Side-Chain Substitutions in an Antibody Fv Modelled Against a Bacterial DUF2442 Protein

The target, a bacterial DUF2442 domain-containing protein: MKLINIEPRNDYILRIYLDDNSVVDFDVKAELERIPCYKSLYDKALFNAVQFKNKRVFWNDQCDFHLDQILERGRVVG

The starting antibody Fv, with its heavy and light variable domains: VH: DVQLQQSGAELVRPGASVKLSCKASGYTFTDRLIHWVKQTPVHGLEWIGAIFPKNGYTAYSQKFKGKATKTADKSSSTAYMELRSLTSEDSAVYYCTIGYLGEAYFDYWGQGTLVTVSS VL: DIVMTQSPKSMSMSVGERVTLSCKASENIKTKLSWYQQKPEQSPKLLIYGASTRYTGVPDRFTGSGSATDFTLTLSSVQAEDLADYYCGQHYSKTVTFGAGTKLELK

Computed backbone of the complex, before any changes:
């Protein structure tokens, strides 16, 4: 399973598009409250600069998520 | 108006290569996957693969790996497919088509390009 | 790859008859099934997506139904302009696959 694209959306949602045509919404805000060291992502400019490579979703060396975490905790929306 | 304008018919010899084009208009080129579909009377519609122009993501049907190579040029909003080492089995009509990312359908199709491989 | 099996291969009808075309998937594809119409010398045209949703401009006589593995396309009253080949395509897996098609002919 591969990431095709990520869309940062309002209210700290990442919309994840996968190569099996599934779409997953990942609520990063809930994760930020759970993991205080990620609080820099409340900055929307930083949040919107999200990147991915292979199965890693990241903003910098300290702030990332693995696709497996996203699939486990995300919500399938299509 | 969304349009996919494909290049004209090709008559080519076995062993040659051909590069087909699909020029898109009426939507943001980088927003949608572009797919290629082969059609023959014997096999009907066969999906070849897709490309996402935004980042270069590609997928290929296993049957067409090594046969087809897809590229996209964002500046001209044009997708390309090169078919190599042509044989009579590659004679077909080739369509480009698009769908929304994450959606399960192809809503706009090009007019098709006839490729005829003959000795 | 997910195999799509269409039946019948062809059929002949009179105008006004009710027609049901079958499409079966080799595994559960949920509702990620589309139906396409192709008239002679033309590109395929989307009729139904999501198993049952008519695309814009498609006449009400076309109805899609089914889920999981068994899908149907029903024409409630066949018209002369419905002479075409009909294909189902699954978009569930990353490899899109089509059925072999059903040819609809008029008597």
């Amino acid at each position: 399973m591969k990431l095709i694209n990520i869309e940062p959306r309002n209210d700290y949602i990442l919309r994840i598009y996968l190569d099996d045509n599934s779409v997953v919404d990942f609520d990063v805000k809930a994760e930020l409250e759970r993991i205080p060291c990620y609080k820099s992502l409340y900055d929307k400019a930083l949040f919107n600069a999200v990147q991915f490579k292979n199965k890693r979703v990241f903003w910098n060396d300290q702030c990332d998520f693995h696709l497996d975490q996203i699939l486990e905790r995300g919500r399938v929306v299509g | 108006d969304v349009q996919l304008q494909q290049s004209g018919a090709e008559l080519v010899r076995p062993g040659a290569s051909v590069k087909l084009s699909c020029k898109a208009s009426g939507y943001t080129f980088t927003d949608r996957l572009i797919h290629w579909v082969k059609q023959t009377p014997v096999h009907g519609l066969e999906w070849i693969g897709a490309i996402f122009p935004k980042n270069g993501y590609t997928a290929y049907s296993q049957k067409f790996k090594g046969k087809a190579t897809k590229t996209a040029d964002k500046s001209s909003s044009t997708a390309y497919m090169e078919l190599r080492s042509l044989t009579s089995e590659d004679s077909a009509v080739y369509y480009c088509t698009i769908g929304y990312l994450g959606e399960a359908y192809f809503d706009y199709w090009g007019q098709g390009t006839l490729v005829t491989v003959s000795s | 790859d997910i195999v799509m099996t269409q039946s019948p291969k062809s059929m002949s009808m009179s105008v006004g008859e009710r027609v049901t075309l079958s499409c079966k998937a080799s595994e559960n594809i949920k509702t990620k099934l589309s139906w396409y119409q192709q008239k002679p010398e033309q590109s395929p045209k989307l009729l139904i997506y999501g198993a049952s949703t008519r695309y814009t401009g498609v006449p009400d006589r076309f109805t899609g139904s089914g889920s999981a593995t068994d899908f149907t396309l029903t024409l409630s009253s066949v018209q002369a302009e419905d002479l075409a080949d009909y294909y189902c395509g699954q978009h569930y897996s990353k490899t899109v696959t089509f059925g072999a098609g059903t040819k609809l002919e008029l008597k």

The site comprised the target's strand residues Ile4, Asn5, Tyr17 and Asn21, together with Asp19 in a loop. In CDR-H2, heavy Phe52 packed against Ile4 and Asn5, heavy Tyr57 lay against Ile4 and Asp19, and heavy Lys54 and Asn55 hydrogen-bonded to Asn5 and the Ile4 backbone, respectively. Heavy Leu101 of CDR-H3 rested on Ile4, Asn5 and Tyr17. In CDR-L3, the backbone of light His91 hydrogen-bonded to Asn21, and light Lys94 formed a salt bridge with Asp19.

All structures and binding effects here were computed, and none was measured. Residues are numbered sequentially along each chain, and those not labelled heavy or light belong to the target. Each variant was made from, and compared with, the best design so far, called the parent.

1. With heavy Phe52 changed to Tyr and heavy Gly102 to Thr, the predicted grip on the target was looser than before. Phe52 had packed on Ile4 and Asn5, while Gly102 in CDR-H3 had only grazed Tyr17, Asn21 and Val23. The variant could not be placed reliably on the target. Either the added hydroxyl or the new branched side chain may have crowded the interface, and the starting design remained the parent.

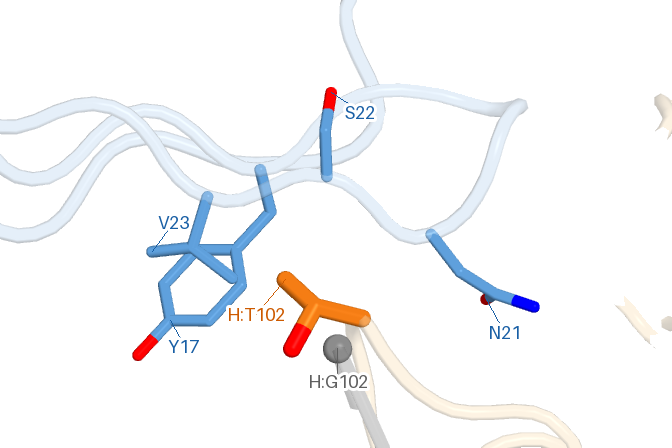
Heavy Gly102 to Thr, overlaid on the parent's pose near target Tyr17, Asn21, Ser22 and Val23, with the old side chain gray, the new one orange and target residues blue. Here and below, any dashes link polar atoms that lie close in one sampled model; the text follows the consensus of the predictions, so the two can differ.

2. The predicted affinity conferred by heavy Gly99 to Ala and light His91 to Leu exceeded that of the parent. Heavy position 99, in CDR-H3, had no persistent target contact before or after, and light Leu91 kept the backbone hydrogen bond to Asn21. Nearby, the backbones of heavy Gly102 and Glu103 gained hydrogen bonds to Asn21. This suggested a better seated CDR-H3, although neither substitution could be credited alone. Both were carried forward.

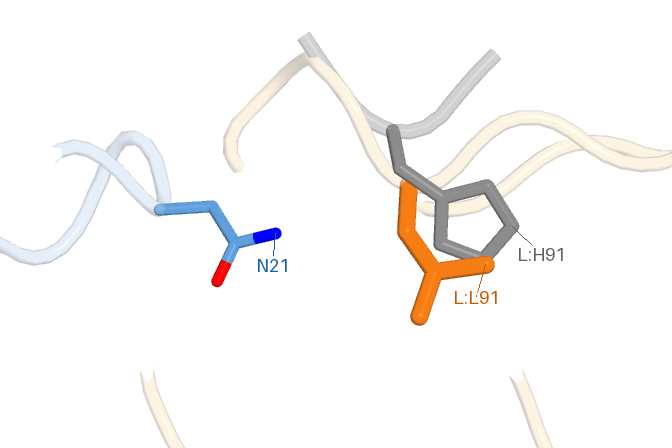
Light His91 to Leu, beside target Asn21.

3. With heavy Leu101 to Val and heavy Gly102 to Met, the modelled association with the target seemed to deteriorate sharply. Leu101 had covered Ile4, Asn5 and Tyr17, and Gly102 had offered its backbone to Asn21, but the variant had no dependable bound structure. Valine has a shorter reach than leucine, and methionine needs room that glycine does not, so either could have been responsible. The parent was retained.

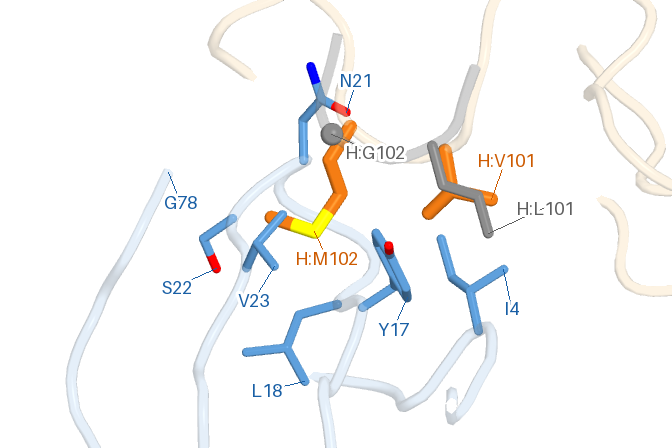
Heavy Leu101 to Val and Gly102 to Met, overlaid on the parent's pose near target Ile4, Tyr17, Asn21 and Val23.

4. The outcome of heavy Tyr57 to Gln and heavy Ala104 to Met was a large predicted loss of binding. The Tyr57 ring had lain against Ile4 and Asp19, whereas Ala104 in CDR-H3 had just brushed Asn21. No convincing complex emerged. Losing a broad aromatic surface and adding bulk beside Asn21 were both plausible causes, and the pair was discarded.

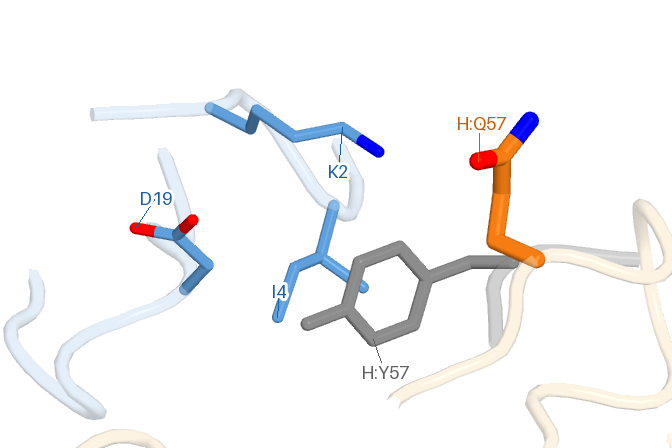
Heavy Tyr57 to Gln, overlaid on the parent's pose near target Lys2, Ile4 and Asp19.

5. With heavy Phe52 to Ser and heavy Leu101 to Phe, the computed affinity fell steeply. Both original residues had packed on Ile4 and Asn5, with Leu101 also reaching Tyr17, and the variant's position on the target became uncertain. Serine removed much of the nonpolar cover, and a rigid ring at heavy position 101 evidently did not make up for it. Neither substitution was kept.

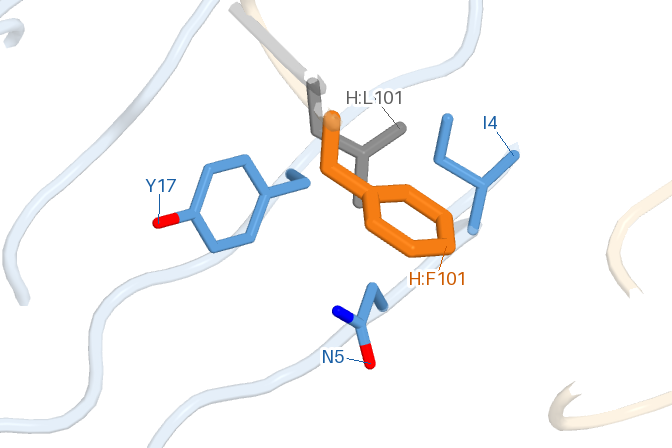
Heavy Leu101 to Phe, with target Ile4, Asn5 and Tyr17.

6. When heavy Leu101 alone was changed to Ile, engagement with the target was predicted to be severely impaired. The packing on Ile4, Asn5 and Tyr17 gave way to a model with no reliable binding geometry. Isoleucine matches leucine in size and is similarly hydrophobic, but it branches closer to the backbone. The position therefore appeared to demand a particular shape, a reading consistent with the earlier Val and Phe variants. Leucine stayed.

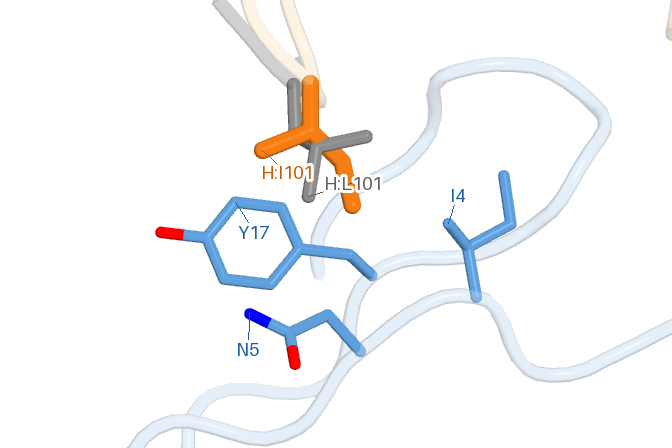
Heavy Leu101 to Ile, with target Ile4, Asn5 and Tyr17.

7. The heavy Glu103 to Trp variant had a predicted grip about as tight as before. This CDR-H3 residue hydrogen-bonded to Asn21 through its backbone, and tryptophan did the same without adding any packing. That a large aromatic group could replace an acid suggested that the side chain mattered little here. With no clear gain, the parent was unchanged.

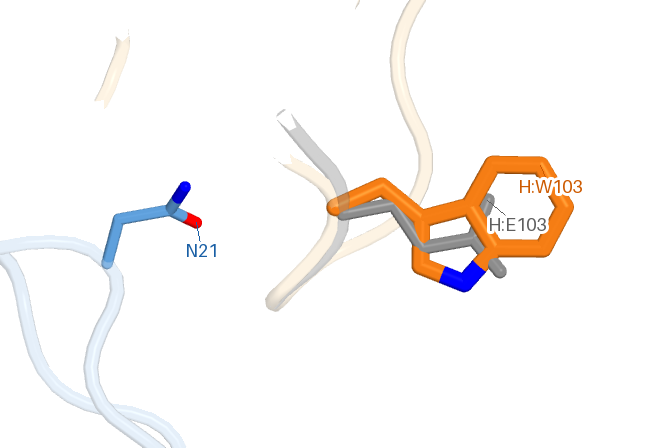
Heavy Glu103 to Trp, beside target Asn21.

8. The affinity conferred by light Leu91 to Trp was predicted to exceed that of the parent. The backbone hydrogen bond to Asn21 persisted, and the new side chain also packed against that residue. A broad, flat indole is well suited to lying against an asparagine, and this added contact probably explained the gain. The variant became the parent.

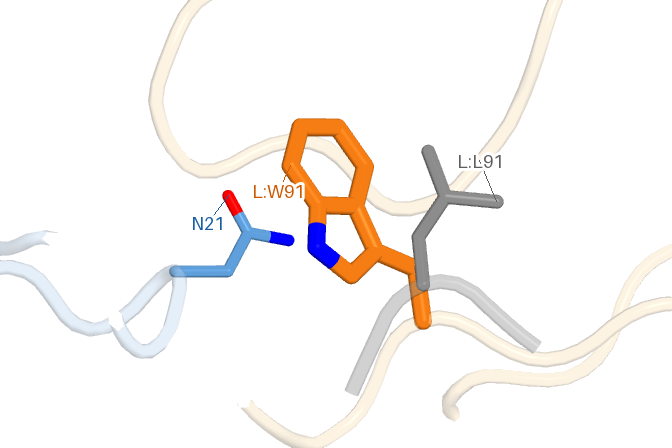
Light Leu91 to Trp, beside target Asn21.

9. With light Tyr92 to Ala and light Ser93 to Gly, the modelled association seemed to improve. These CDR-L3 residues made only glancing contacts before and after: light position 92 with Asp20, and light position 93 with Asp20 and Asn21, joined by Asp19 in the variant. Such contacts did not explain the result, though smaller residues may have let the loop settle more comfortably. Both substitutions were carried forward.

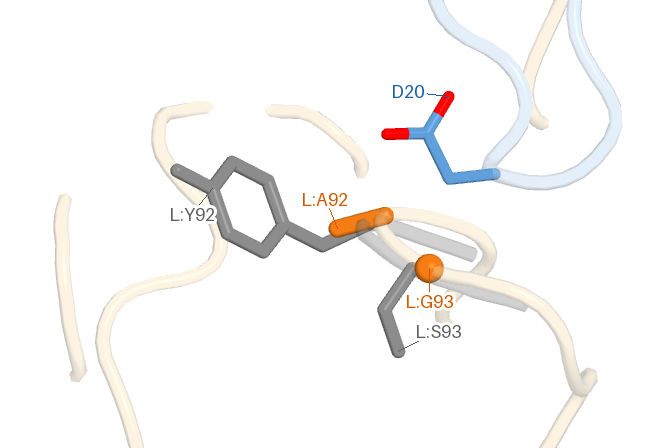
Light Tyr92 to Ala and Ser93 to Gly, near target Asp20.

10. The outcome of heavy Asn55 to Ser and light Gly93 to Thr was a large loss of predicted binding. The shorter serine gave up the hydrogen bond to the Ile4 backbone and scarcely reached that residue. Light Thr93 gained a backbone hydrogen bond to Asn21, but those from heavy Gly102 and Glu103 disappeared, as did the packing of heavy Leu101 on Ile4. One or both substitutions had apparently displaced CDR-H3, and neither was kept.

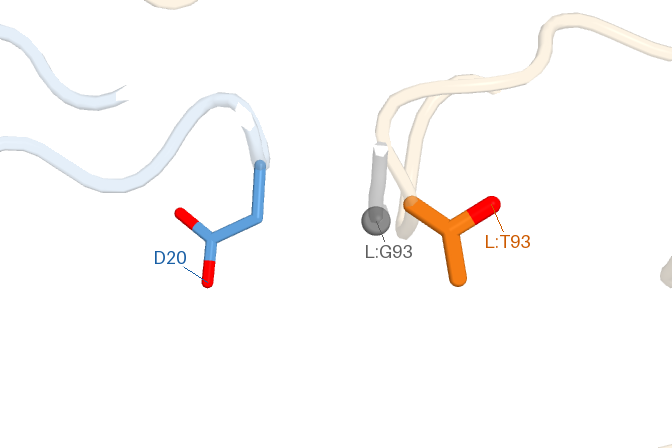
Light Gly93 to Thr, near target Asp20.

11. With heavy Ala104 to Lys, the computed affinity fell markedly. Where alanine had made only light contact, lysine packed on Asn21 and hydrogen-bonded to its backbone. However, heavy Gly102 and Glu103 lost their bonds to Asn21, and light Lys32 of CDR-L1 lost the bond it made to the Asn21 backbone in the parent. The long side chain seemed to compete with an existing network, so that its new contacts cost more than they supplied. Alanine was retained.

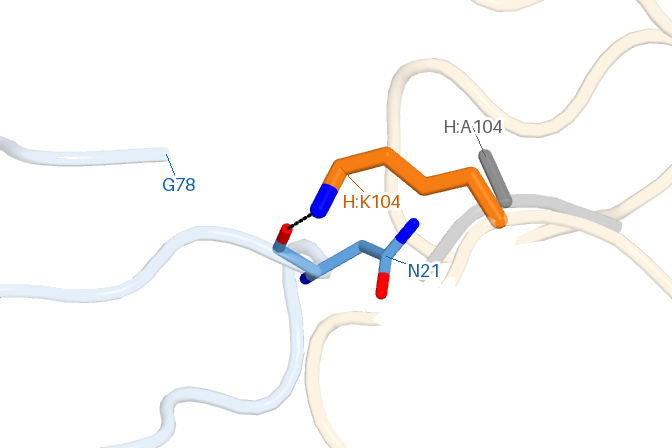
Heavy Ala104 to Lys, with target Asn21 and Gly78.

12. When heavy Tyr100 to Arg was combined with heavy Ala104 to Lys, engagement was predicted to be impaired. Heavy position 100, in CDR-H3, made no lasting target contact as either residue. Lys104 again bonded to the Asn21 backbone while light Lys32 lost its bond, but the heavy Gly102 and Glu103 bonds survived. Arginine may thus have indirectly softened the lysine's effect, though not enough to replace the parent.

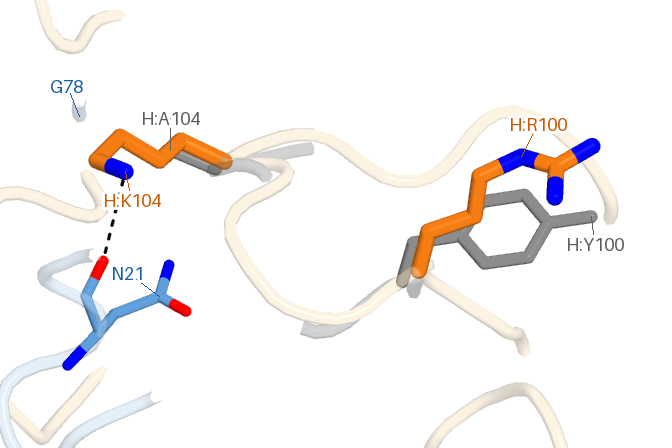
Heavy Tyr100 to Arg and Ala104 to Lys, with target Asn21 and Gly78.

13. The variant carrying heavy Ala104 to Gly and light Lys94 to Arg had a looser predicted grip than the parent. Glycine grazed Asn21 as alanine had, and arginine preserved both the salt bridge with Asp19 and the packing on Asp19 and Asp20. The contacts left the decline unexplained; a more flexible CDR-H3 or a poorer fit of the guanidinium group was possible. The pair was set aside.

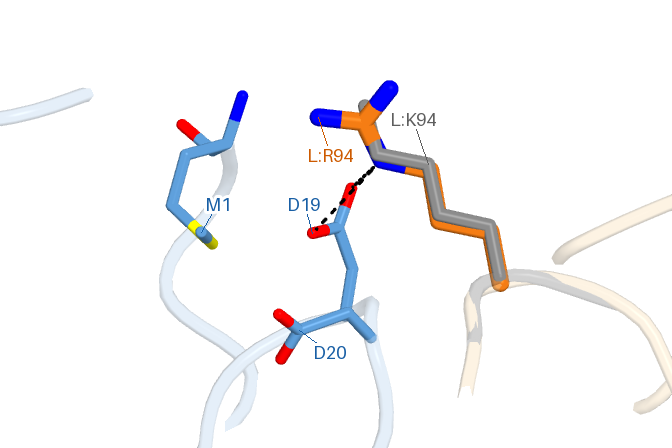
Light Lys94 to Arg, with target Met1, Asp19 and Asp20.

14. The predicted affinity conferred by heavy Tyr57 to Arg and light Trp91 to Glu trailed far behind that of the parent. Rings that had packed on Ile4 and Asp19, and on Asn21, were exchanged for charged side chains, and no trustworthy complex was obtained. Although arginine might in principle pair with Asp19, the lost packing or the cost of burying charge probably dominated. The parent stood.

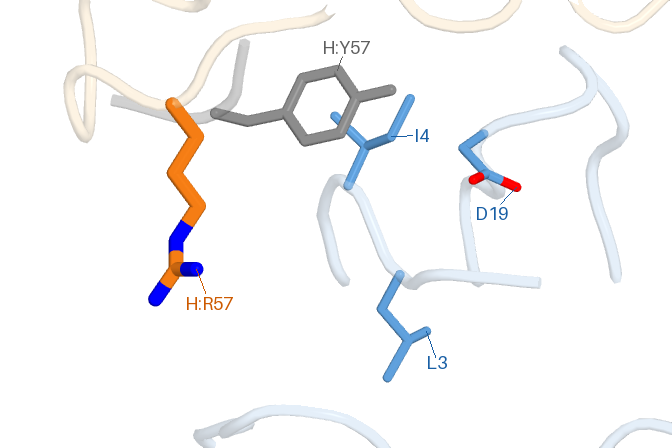
Heavy Tyr57 to Arg, overlaid on the parent's pose near target Leu3, Ile4 and Asp19.

15. With heavy Gly102 to Gln and heavy Ala104 to Val, the modelled association seemed to deteriorate greatly. Gln102 lost the backbone bond to Asn21 and merely skimmed Arg15, Tyr17 and Val23. Val104 packed on Asn21 and light Gly93 gained a backbone bond to it, but the bonds from heavy Glu103 and light Lys32 were lost. Added bulk again appeared to disturb the network around Asn21, and the substitutions were dropped.

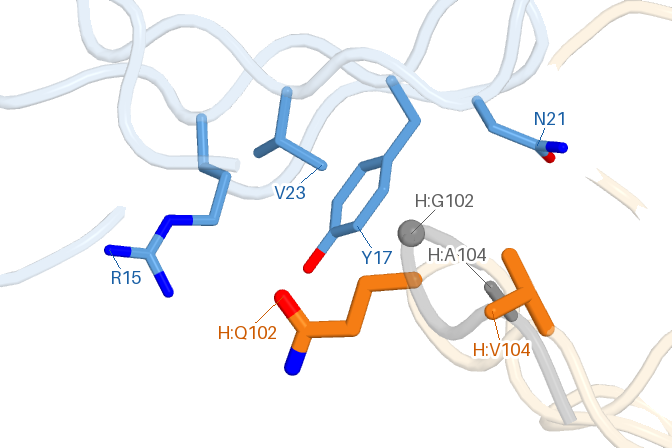
Heavy Gly102 to Gln and Ala104 to Val, with target Arg15, Tyr17, Asn21 and Val23.

The best design overall was variant 9, which carried heavy Gly99 to Ala and light His91 to Trp, Tyr92 to Ala and Ser93 to Gly. It was predicted to bind far better than the starting Fv, with a confidently modelled interface.

Its sequence: VH: DVQLQQSGAELVRPGASVKLSCKASGYTFTDRLIHWVKQTPVHGLEWIGAIFPKNGYTAYSQKFKGKATKTADKSSSTAYMELRSLTSEDSAVYYCTIAYLGEAYFDYWGQGTLVTVSS VL: DIVMTQSPKSMSMSVGERVTLSCKASENIKTKLSWYQQKPEQSPKLLIYGASTRYTGVPDRFTGSGSATDFTLTLSSVQAEDLADYYCGQWAGKTVTFGAGTKLELK

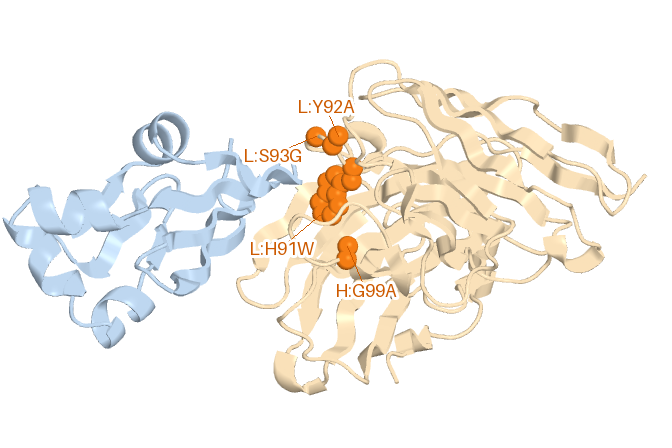
The final complex, with the target pale blue, the binder pale orange and side chains that differ from the start as orange spheres.

The predictions favored close-fitting cover over the target's Ile4, Asn5 and Tyr17, with leucine in particular at heavy position 101. Heavy Phe52 and Tyr57 supplied aromatic packing, and heavy Asn55 reached the Ile4 backbone, although these three were only ever changed alongside other residues. At the target's Asp19, a positive side chain was the natural partner, and light Lys94 served.

Around the target's Asn21, the models favored tryptophan at light position 91, backbone hydrogen bonds from that residue and heavy positions 102 and 103, and a bond from light Lys32. They also favored small neighbours: glycine at heavy 102, alanine at heavy 104, and alanine with glycine at light 92 and 93. Heavy position 103 tolerated a very different side chain. The changes to avoid, by these predictions, were reshaping heavy Leu101, trading the aromatic contacts for polar or charged groups, and adding bulk that won a new contact with Asn21 at the expense of the hydrogen bonds already around it.